Client: How does a nanobody hold on to a site where acidic and basic side chains crowd together on helices, next to a loop containing glycine and proline? My target is a bacterial carboxymuconolactone decarboxylase-like domain-containing protein.

Target sequence: MKKKSGLPFSYNRFQEEFPEIEKQYDQLARKCHASGPLNEKTRRLIKLGMAIGSNSEGAIKSHTRRALALGITPKEIRHAVLLGLTTIGFPKMVAALNWAHEALEEGPIKHQRGD

Starting nanobody: QVQLVESGGGLVQAGDSLRLSCAASGRIDSRYAMAWFRQAPGKEREFVAAIYLRGGNTYYADSVRGRFTISKDNAKNTVNLRMNSLKSEDTAIYYCAARLARLYDGTDPRDPNLYWGQGTQVTVSS

Predicted structure:
């Protein structure tokens, strides 16, 4: 399946099967981003940290590529992953690091979404 | 043993187009990002454009966005920079650079682990 959007395969399937729900979800995510004082780089790093904490391959890859598109560097992304060592443990941190590296090799996402 | 060789530099008039090429040898493969930097006389080396070899994703310095296009030719293991609408301020030595993408810090020319070519001169006259 193609990777044009840079979103996880399961998210693209969700969008295809439940387009109106996905539309409302995307709009809610945009409202969450707009409802407080944090700047965009800060919000993106927080979202990446949440993905790392959840240890979700799709989320880690997606948010890594979104961070790159905003000018967040690979060094900053690797640092965000490393911060997980003392929260999620070494095996999970290494898994997150490997997934982030795969996303870094793909490069920045071309089209941003609300979340 | 990574080697990068730039070609295609020269003297052109403002408004003209020029194509630079960077031939990569050694172990440059899809794990790498490749970039162009430039250095004008008396100035520090600055970022121009980059391409991630696995995904083909590109990005550009603001000063060249819309005028320059970076692309890859996997068959020839080269990265090209097509420069349109050249201005006198584009005059510089253009350098090709490469780094493993997972370690590539983007726009910073001071990364000691970047592989560098020898550079090719581009001169844009009025």
């Amino acid at each position: 399946m193609k990777k044009k959007s840079g979103l996880p395969f399961s998210y693209n399937r969700f969008q295809e099967e439940f387009p109106e729900i996905e539309k409302q979800y995307d709009q809610l995510a945009r409202k969450c981003h707009a409802s407080g004082p944090l700047n965009e780089k800060t919000r993106r790093l927080i979202k990446l940290g949440m993905a790392i904490g959840s240890n979700s391959e799709g989320a880690i890859k997606s948010h890594t590529r979104r961070a790159l598109a905003l000018g967040i560097t690979p060094k900053e992304i690797r640092h965000a992953v490393l911060l997980g060592l003392t929260t999620i443990g070494f095996p999970k941190m290494v898994a997150a690091l490997n997934w982030a590296h795969e996303a870094l090799e793909e490069g920045p996402i071309k089209h941003q979404r609300g979340d | 043993q990574v080697q990068l060789v730039e070609s295609g530099g020269g003297l052109v008039q403002a408004g003209d187009s020029l194509r630079l090429s960077c031939a990569a040898s050694g172990r440059i493969d899809s794990r790498y990002a490749m970039a162009w930097f430039r250095q004008a006389p008396g100035k520090e080396r600055e970022f121009v454009a980059a391409i991630y070899l696995r995904g083909g994703n590109t990005y550009y310095a603001d000063s060249v966005r819309g005028r320059f296009t970076i692309s890859k030719d996997n068959a020839k293991n080269t990265v090209n920079l097509r420069m349109n609408s050249l201005k006198s301020e584009d005059t510089a030595i253009y350098y090709c650079a490469a780094r493993l993408a997972r370690l590539y810090d983007g726009t910073d020319p001071r990364d000691p682990n970047l592989y560098w070519g020898q550079g090719t001169q581009v001169t844009v006259s009025s």

Consultant: It has to make up for the water it displaces from those charged groups while fitting the surface between them. Every structure and outcome here is computed, and none rests on a binding measurement. Numbering is sequential along each chain, with no antibody scheme, and substitutions always refer to the binder.

At the start, the binder's CDR2 lies along target residues E105 to P108, while R102 in CDR3 reaches the target's R78, H101 and L104. Each step is compared with the working design, the best one so far.

Client: Does N57→Y weaken or strengthen the grip?

Consultant: It is predicted to weaken it. In CDR2, N57 hydrogen-bonds to the target backbone at E106 and P108, whereas the tyrosine variant finds no reliable placement. A short amide probably suits that close approach better than a bulky ring. N57 stays.

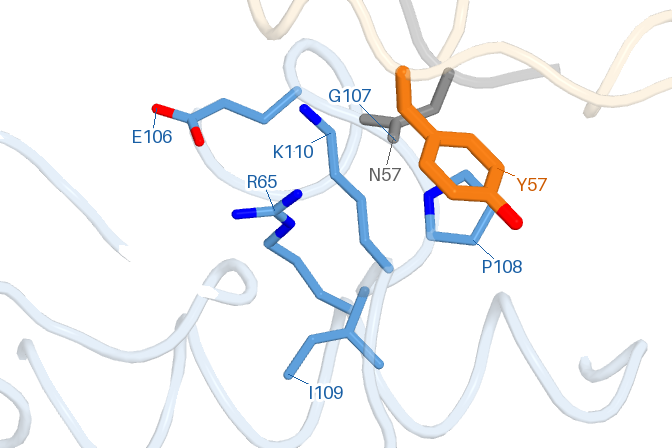
N57→Y near target E106, G107 and P108, with the old side chain gray, the new one orange and target residues blue. Only one of the repeated predictions is pictured each time, with dashes for its possible hydrogen bonds; the description keeps to bonds found in a majority of the models.

Client: Does L103→V/D105→S impair binding?

Consultant: No, predicted binding improves, and this becomes the working design. In CDR3, valine grazes target P74 and R78, where leucine only brushed R78. Serine rests against target T73, where aspartate skimmed T73 to K75. Elsewhere, binder Y59 gains a hydrogen bond to the target's P108 backbone, and binder Y52 picks up target E105 as R31 lets go. Smaller side chains may let the loops settle, but neither substitution can be credited alone.

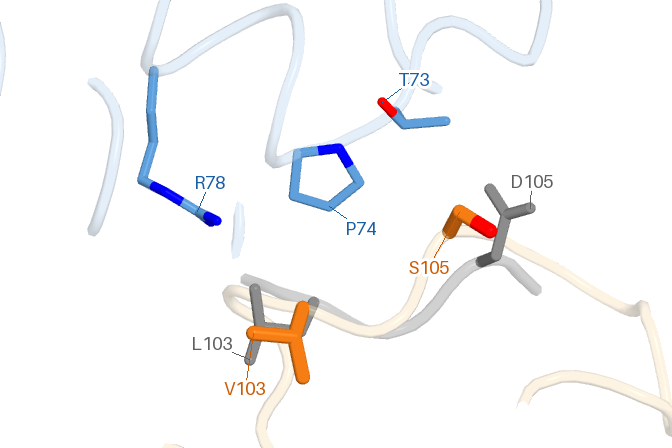
L103→V/D105→S near target T73, P74 and R78, with the old binder overlaid on the new pose.

Client: What happens with I28→T/R54→S/V103→Y/N113→D?

Consultant: Binding probably deteriorates sharply, so we keep none of them. Binder R54 had formed a salt bridge with target E105, V103 was only lightly engaged, and I28 and N113 had no lasting contact. Without a dependable pose, the cause stays open.

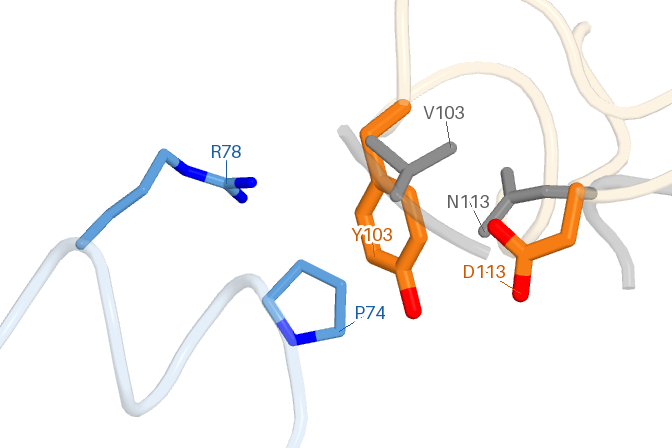
V103→Y and N113→D overlaid on the earlier pose, with target P74 and R78.

Client: Suppose someone swaps in R54→K/Y59→T. Is that an upgrade?

Consultant: No, a large predicted downgrade, and we drop it. Lysine keeps the salt bridge to target E105 but loses E102. Threonine still touches target P108, yet gives up tyrosine's hydrogen bond to that backbone and its contact with K110. Either substitution could be responsible, but preserving the charge pair is not enough.

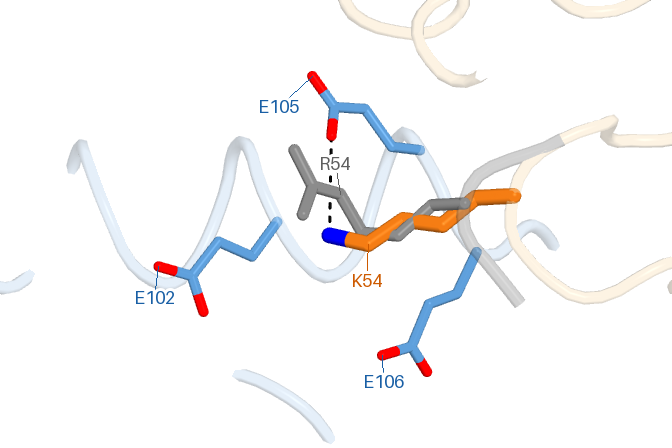
R54→K beside target E102, E105 and E106.

Client: Is the grip stronger or weaker with G106→Y?

Consultant: Stronger, by prediction, so the working design takes it on. This CDR3 glycine had no stable contact, while tyrosine lies against target P108. Aromatic rings pair well with proline, which plausibly explains the gain.

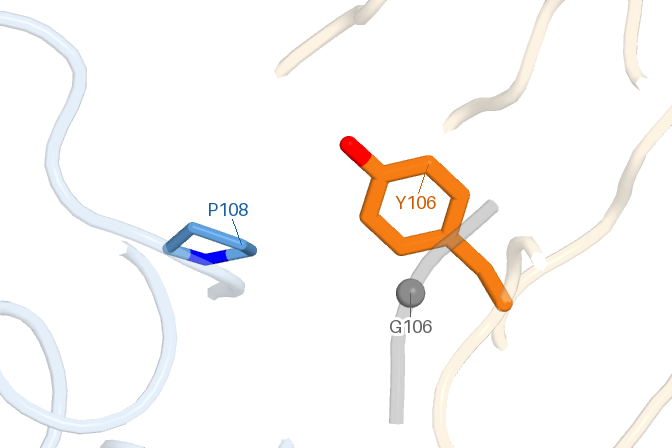
G106→Y beside target P108.

Client: Is binding impaired by Y52→D/N57→D/R102→K/S105→V?

Consultant: Yes, severely in the prediction, and we discard the set. Binder Y52 had covered target E105 to P108, N57 bonded to the E106 backbone, and R102 had come to form a salt bridge with E105. No credible pose remains. Two new carboxylates near the target's glutamates may be repelled, though the other substitutions could also contribute.

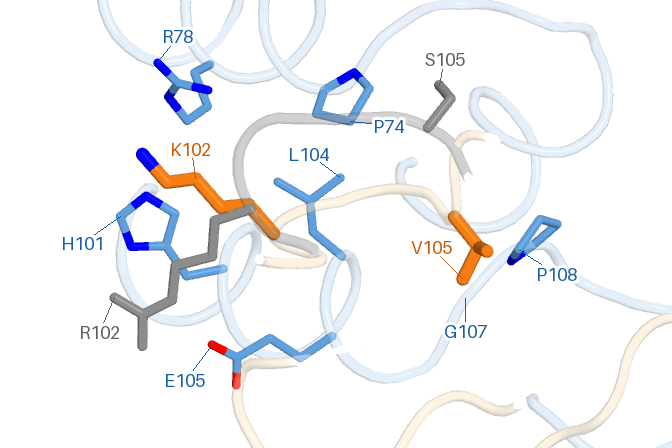
R102→K and S105→V overlaid on the earlier pose, near target P74, R78, H101 and E105.

Client: How does binding respond to R102→S/Y104→V/S105→F/Y106→L?

Consultant: It probably falls steeply, leaving the working design as it is. This CDR3 rewrite removes the arginine paired with target E105 and the ring against P108, and alters two residues that brushed P74. The complex becomes too uncertain to apportion blame.

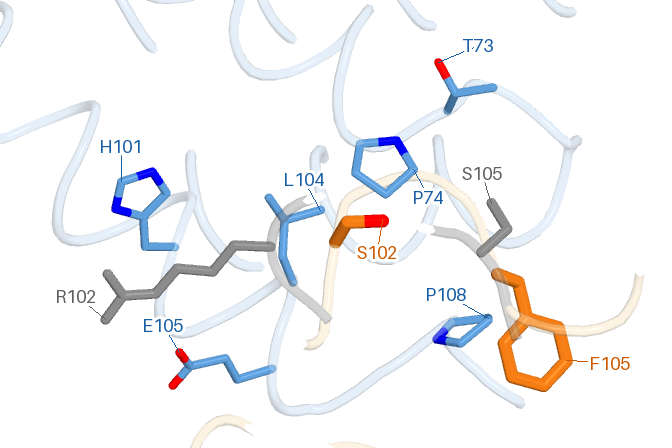
R102→S and S105→F overlaid on the earlier pose, near target P74, H101 and E105.

Client: Would R31→K/Y52→E/R54→N/A101→L be an upgrade?

Consultant: No, it is modelled as a major downgrade and is set aside. All four original binder residues touched target E105, R31 only faintly, and the variant has no convincing placement. Adding an acid and removing a positive charge beside that glutamate may be costly, as may crowding it with leucine.

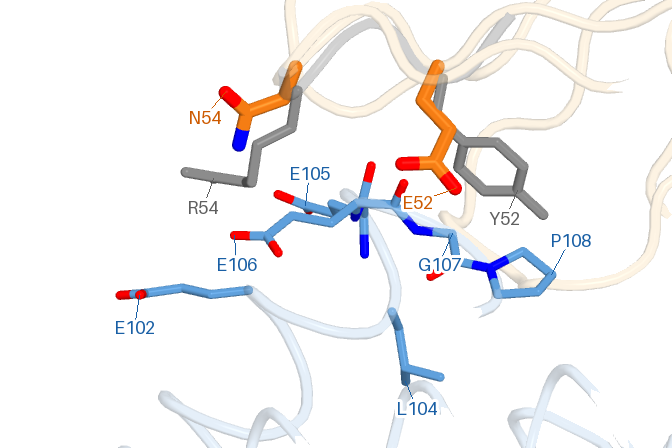
Y52→E and R54→N overlaid on the earlier pose, near target E102, E105, E106 and P108.

Client: Does R102→K alone strengthen or weaken the grip?

Consultant: It weakens the predicted grip greatly, so arginine stays. Binder R102 lay against target H101, formed a salt bridge with E105 and bonded through its backbone to R78. Lysine keeps the charge, yet yields no reliable pose. I infer that arginine's reach and flat guanidinium group, with its several hydrogen-bond donors, matter here.

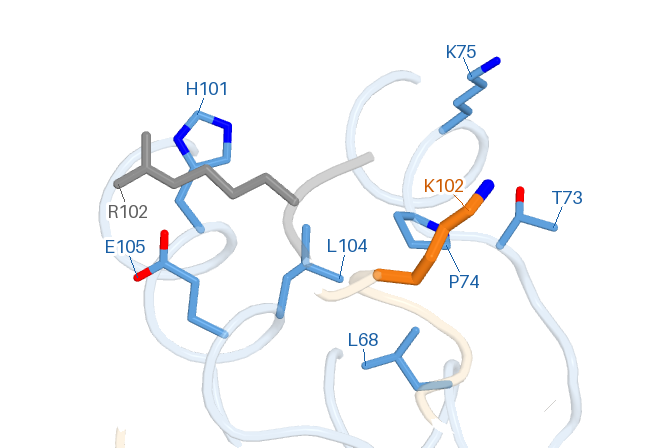
R102→K overlaid on the earlier pose, near target H101, L104 and E105.

Client: Does R54→S/N113→D harm binding?

Consultant: Yes, predicted binding suffers badly, and neither is kept. Binder R54 had spanned target E102, E105 and E106, while N113 sat clear of the target. The variant cannot be placed with confidence. Both substitutions make the binder more negative, which may be unwelcome near an acidic patch.

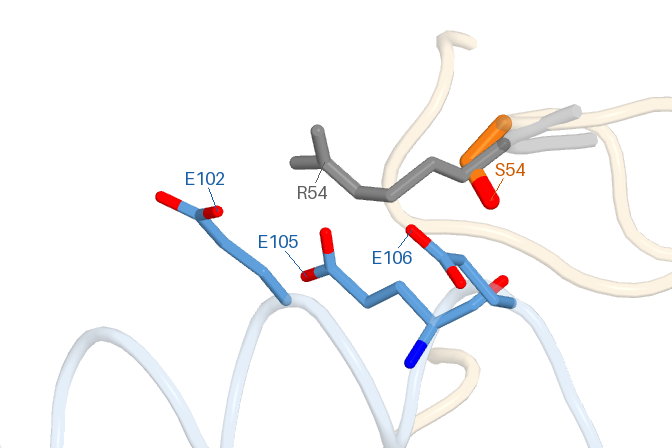
R54→S overlaid on the earlier pose, near target E102, E105 and E106.

Client: What becomes of binding with D29→S/R54→S/N57→G/V103→Y?

Consultant: It probably worsens a great deal, so we stay put. Binder S54 only grazes target E105, glycine loses N57's bond to the E106 backbone, and position 29 remains out of contact. Binder Y103 does settle against target R78, and R31 gains a salt bridge with E105, but these apparently fail to offset the losses, which include R102's packing against E105.

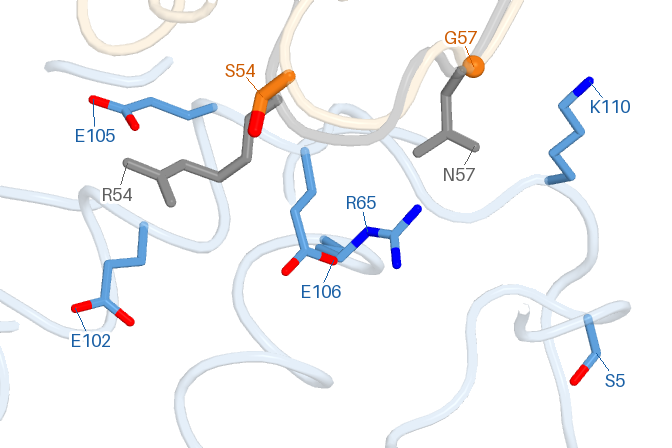
R54→S and N57→G near target R65, E102, E105 and E106.

Client: Suppose we use A101→F/V103→L. An upgrade?

Consultant: No, a steep computed downgrade, which we leave behind. Binder A101 sat against target E105, and V103 skimmed P74, K75 and R78. No trustworthy pose emerges. A phenyl ring may not fit where a methyl did, though leucine's share is unknown.

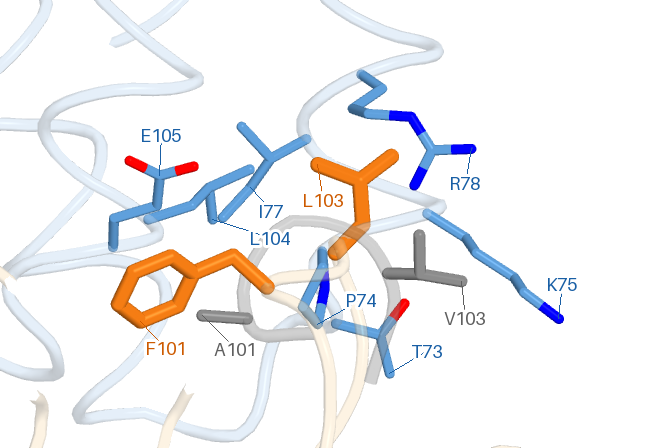
A101→F/V103→L overlaid on the earlier pose, near target P74, R78 and E105.

Client: Does R54→T/T58→P loosen or tighten the grip?

Consultant: It is expected to loosen it greatly and is not adopted. Binder R54's salt bridge goes, and T58 had used its backbone to hydrogen-bond with target K110. Proline lacks an amide hydrogen and constrains the chain, so it could disturb that geometry, but there is no firm pose to confirm this.

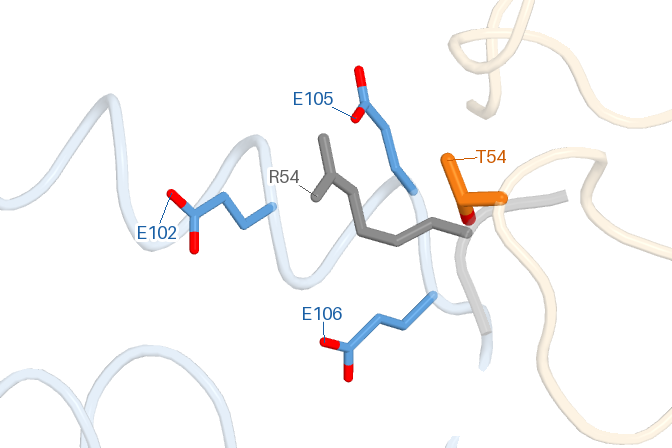
R54→T overlaid on the earlier pose, near target E102, E105 and E106.

Client: Does Y52→F impair binding?

Consultant: Yes, heavily in the prediction, so tyrosine stays. It had covered target E105 to P108, whereas phenylalanine holds no lasting contact. The binder shifts, losing T58's bond to target K110 and R102's packing against E105. Only a hydroxyl is removed, so it seems to help position the binder, although the contacts do not show how.

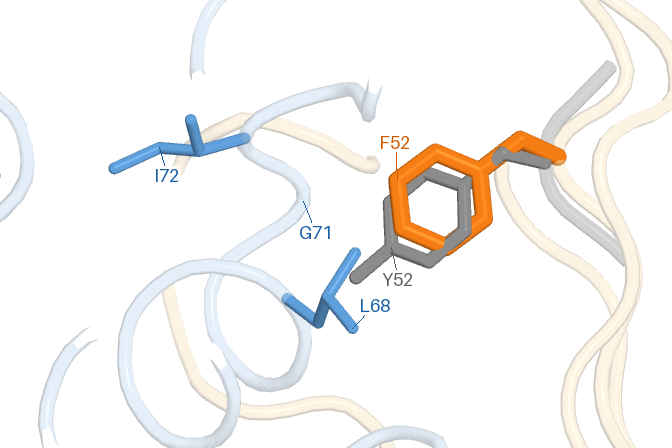
Y52→F with target L68, G71 and I72, the old binder overlaid on the new pose.

Client: What happens when the binder carries I28→T/R54→S/R99→A/V103→Y?

Consultant: Binding probably improves, and all four enter the working design. Binder S54 still touches target E105, without arginine's salt bridge. Y103 lies against target R78, where valine made only glancing contact, and aromatic rings suit arginine's flat cation. Binder S105 also settles onto target P74.

Yet R54→S and V103→Y appeared together in two variants that fared poorly, so context matters. R99→A is new here and might reshape CDR3, but it is never tested alone. Neither position 28 nor 99 steadily touches the target, so the contacts leave the reversal unexplained.

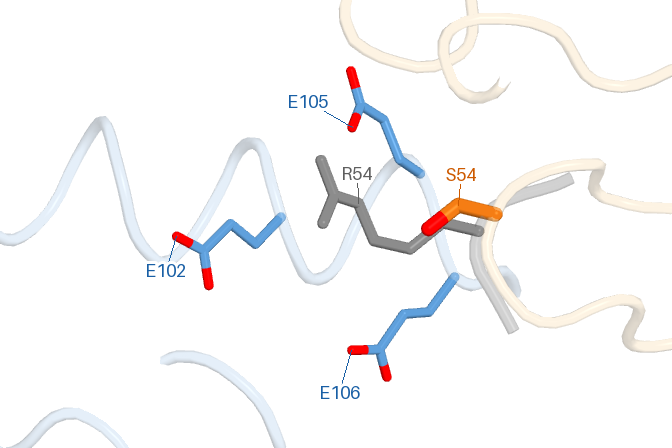
R54→S beside target E102, E105 and E106.

Client: Would swapping in S30→K/A101→V/R102→Y/Y103→S be an upgrade?

Consultant: No, a large predicted downgrade, and we reject it. It removes binder R102's salt bridge with target E105 and Y103's ring against R78, and enlarges two small residues beside E105. No secure pose results. Losing R102 is a plausible cause, given how lysine fared there.

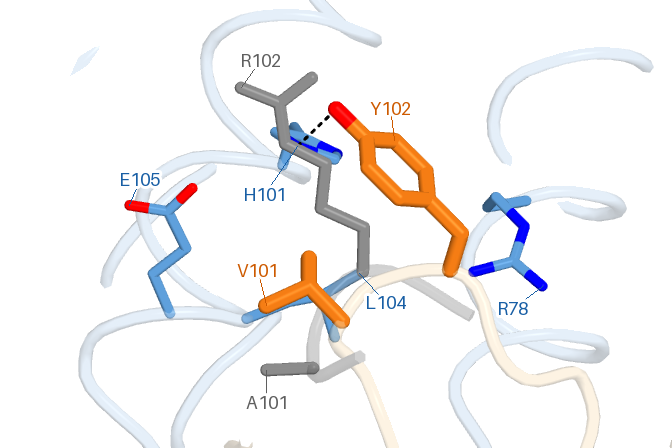
A101→V and R102→Y near target R78, H101, L104 and E105.

Client: Does S105→F strengthen or weaken the grip?

Consultant: The prediction is a much weaker grip, so serine stays. Phenylalanine keeps serine's contact with target P74 and adds G71. Binder R102 gains hydrogen bonds to target R78 and H101 but stops packing against E105, and binder Y106 regains P108. The ring may push CDR3 into a poorer arrangement, though these contacts hardly explain so large a drop.

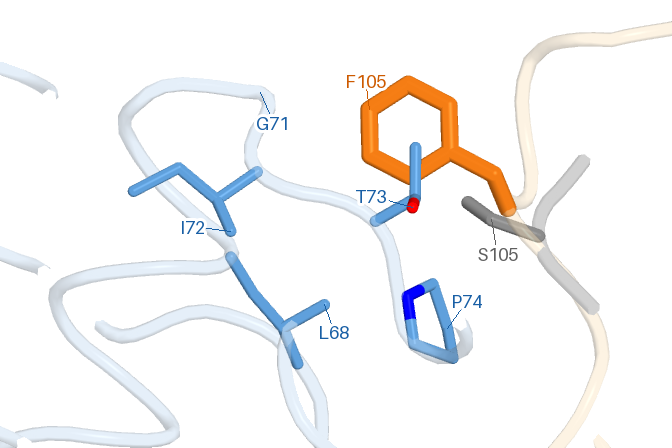
S105→F near target G71, T73 and P74.

Client: Which design comes out best overall?

Consultant: The one carrying I28→T/R54→S/R99→A/L103→Y/D105→S/G106→Y relative to the start. It is predicted to bind far better, with a confidently modelled interface.

Final nanobody: QVQLVESGGGLVQAGDSLRLSCAASGRTDSRYAMAWFRQAPGKEREFVAAIYLSGGNTYYADSVRGRFTISKDNAKNTVNLRMNSLKSEDTAIYYCAAALARYYSYTDPRDPNLYWGQGTQVTVSS

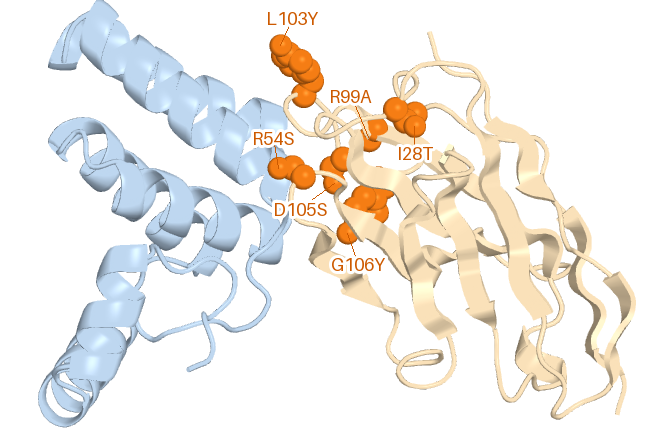
The final complex, target pale blue and binder pale orange, with side chains that differ from the start as orange spheres.

Client: So what does this target want from a binder?

Consultant: The predictions favor two cooperating loops. In CDR2, they favor tyrosine at 52 over target E106 to P108, with asparagine at 57, threonine at 58 and tyrosine at 59 hydrogen-bonding along E106 to K110. In CDR3, they favor arginine at 102 against target H101 and E105, beside a small alanine at 101, with tyrosine at 103 on R78 and serine at 105 on P74. The evidence is clearest for binder Y52, N57, R102 and S105, each tested alone. Tyrosine at 106 also helps, although its contact with target P108 does not persist in the final model, and position 54 can do without its salt bridge in some contexts.

The predictions argue against bulky rings at binder positions 57 and 105 and, less directly, against bulk at 101 or new acids facing the target's glutamates. They also warn against seemingly conservative swaps, such as lysine for R102 or phenylalanine for Y52.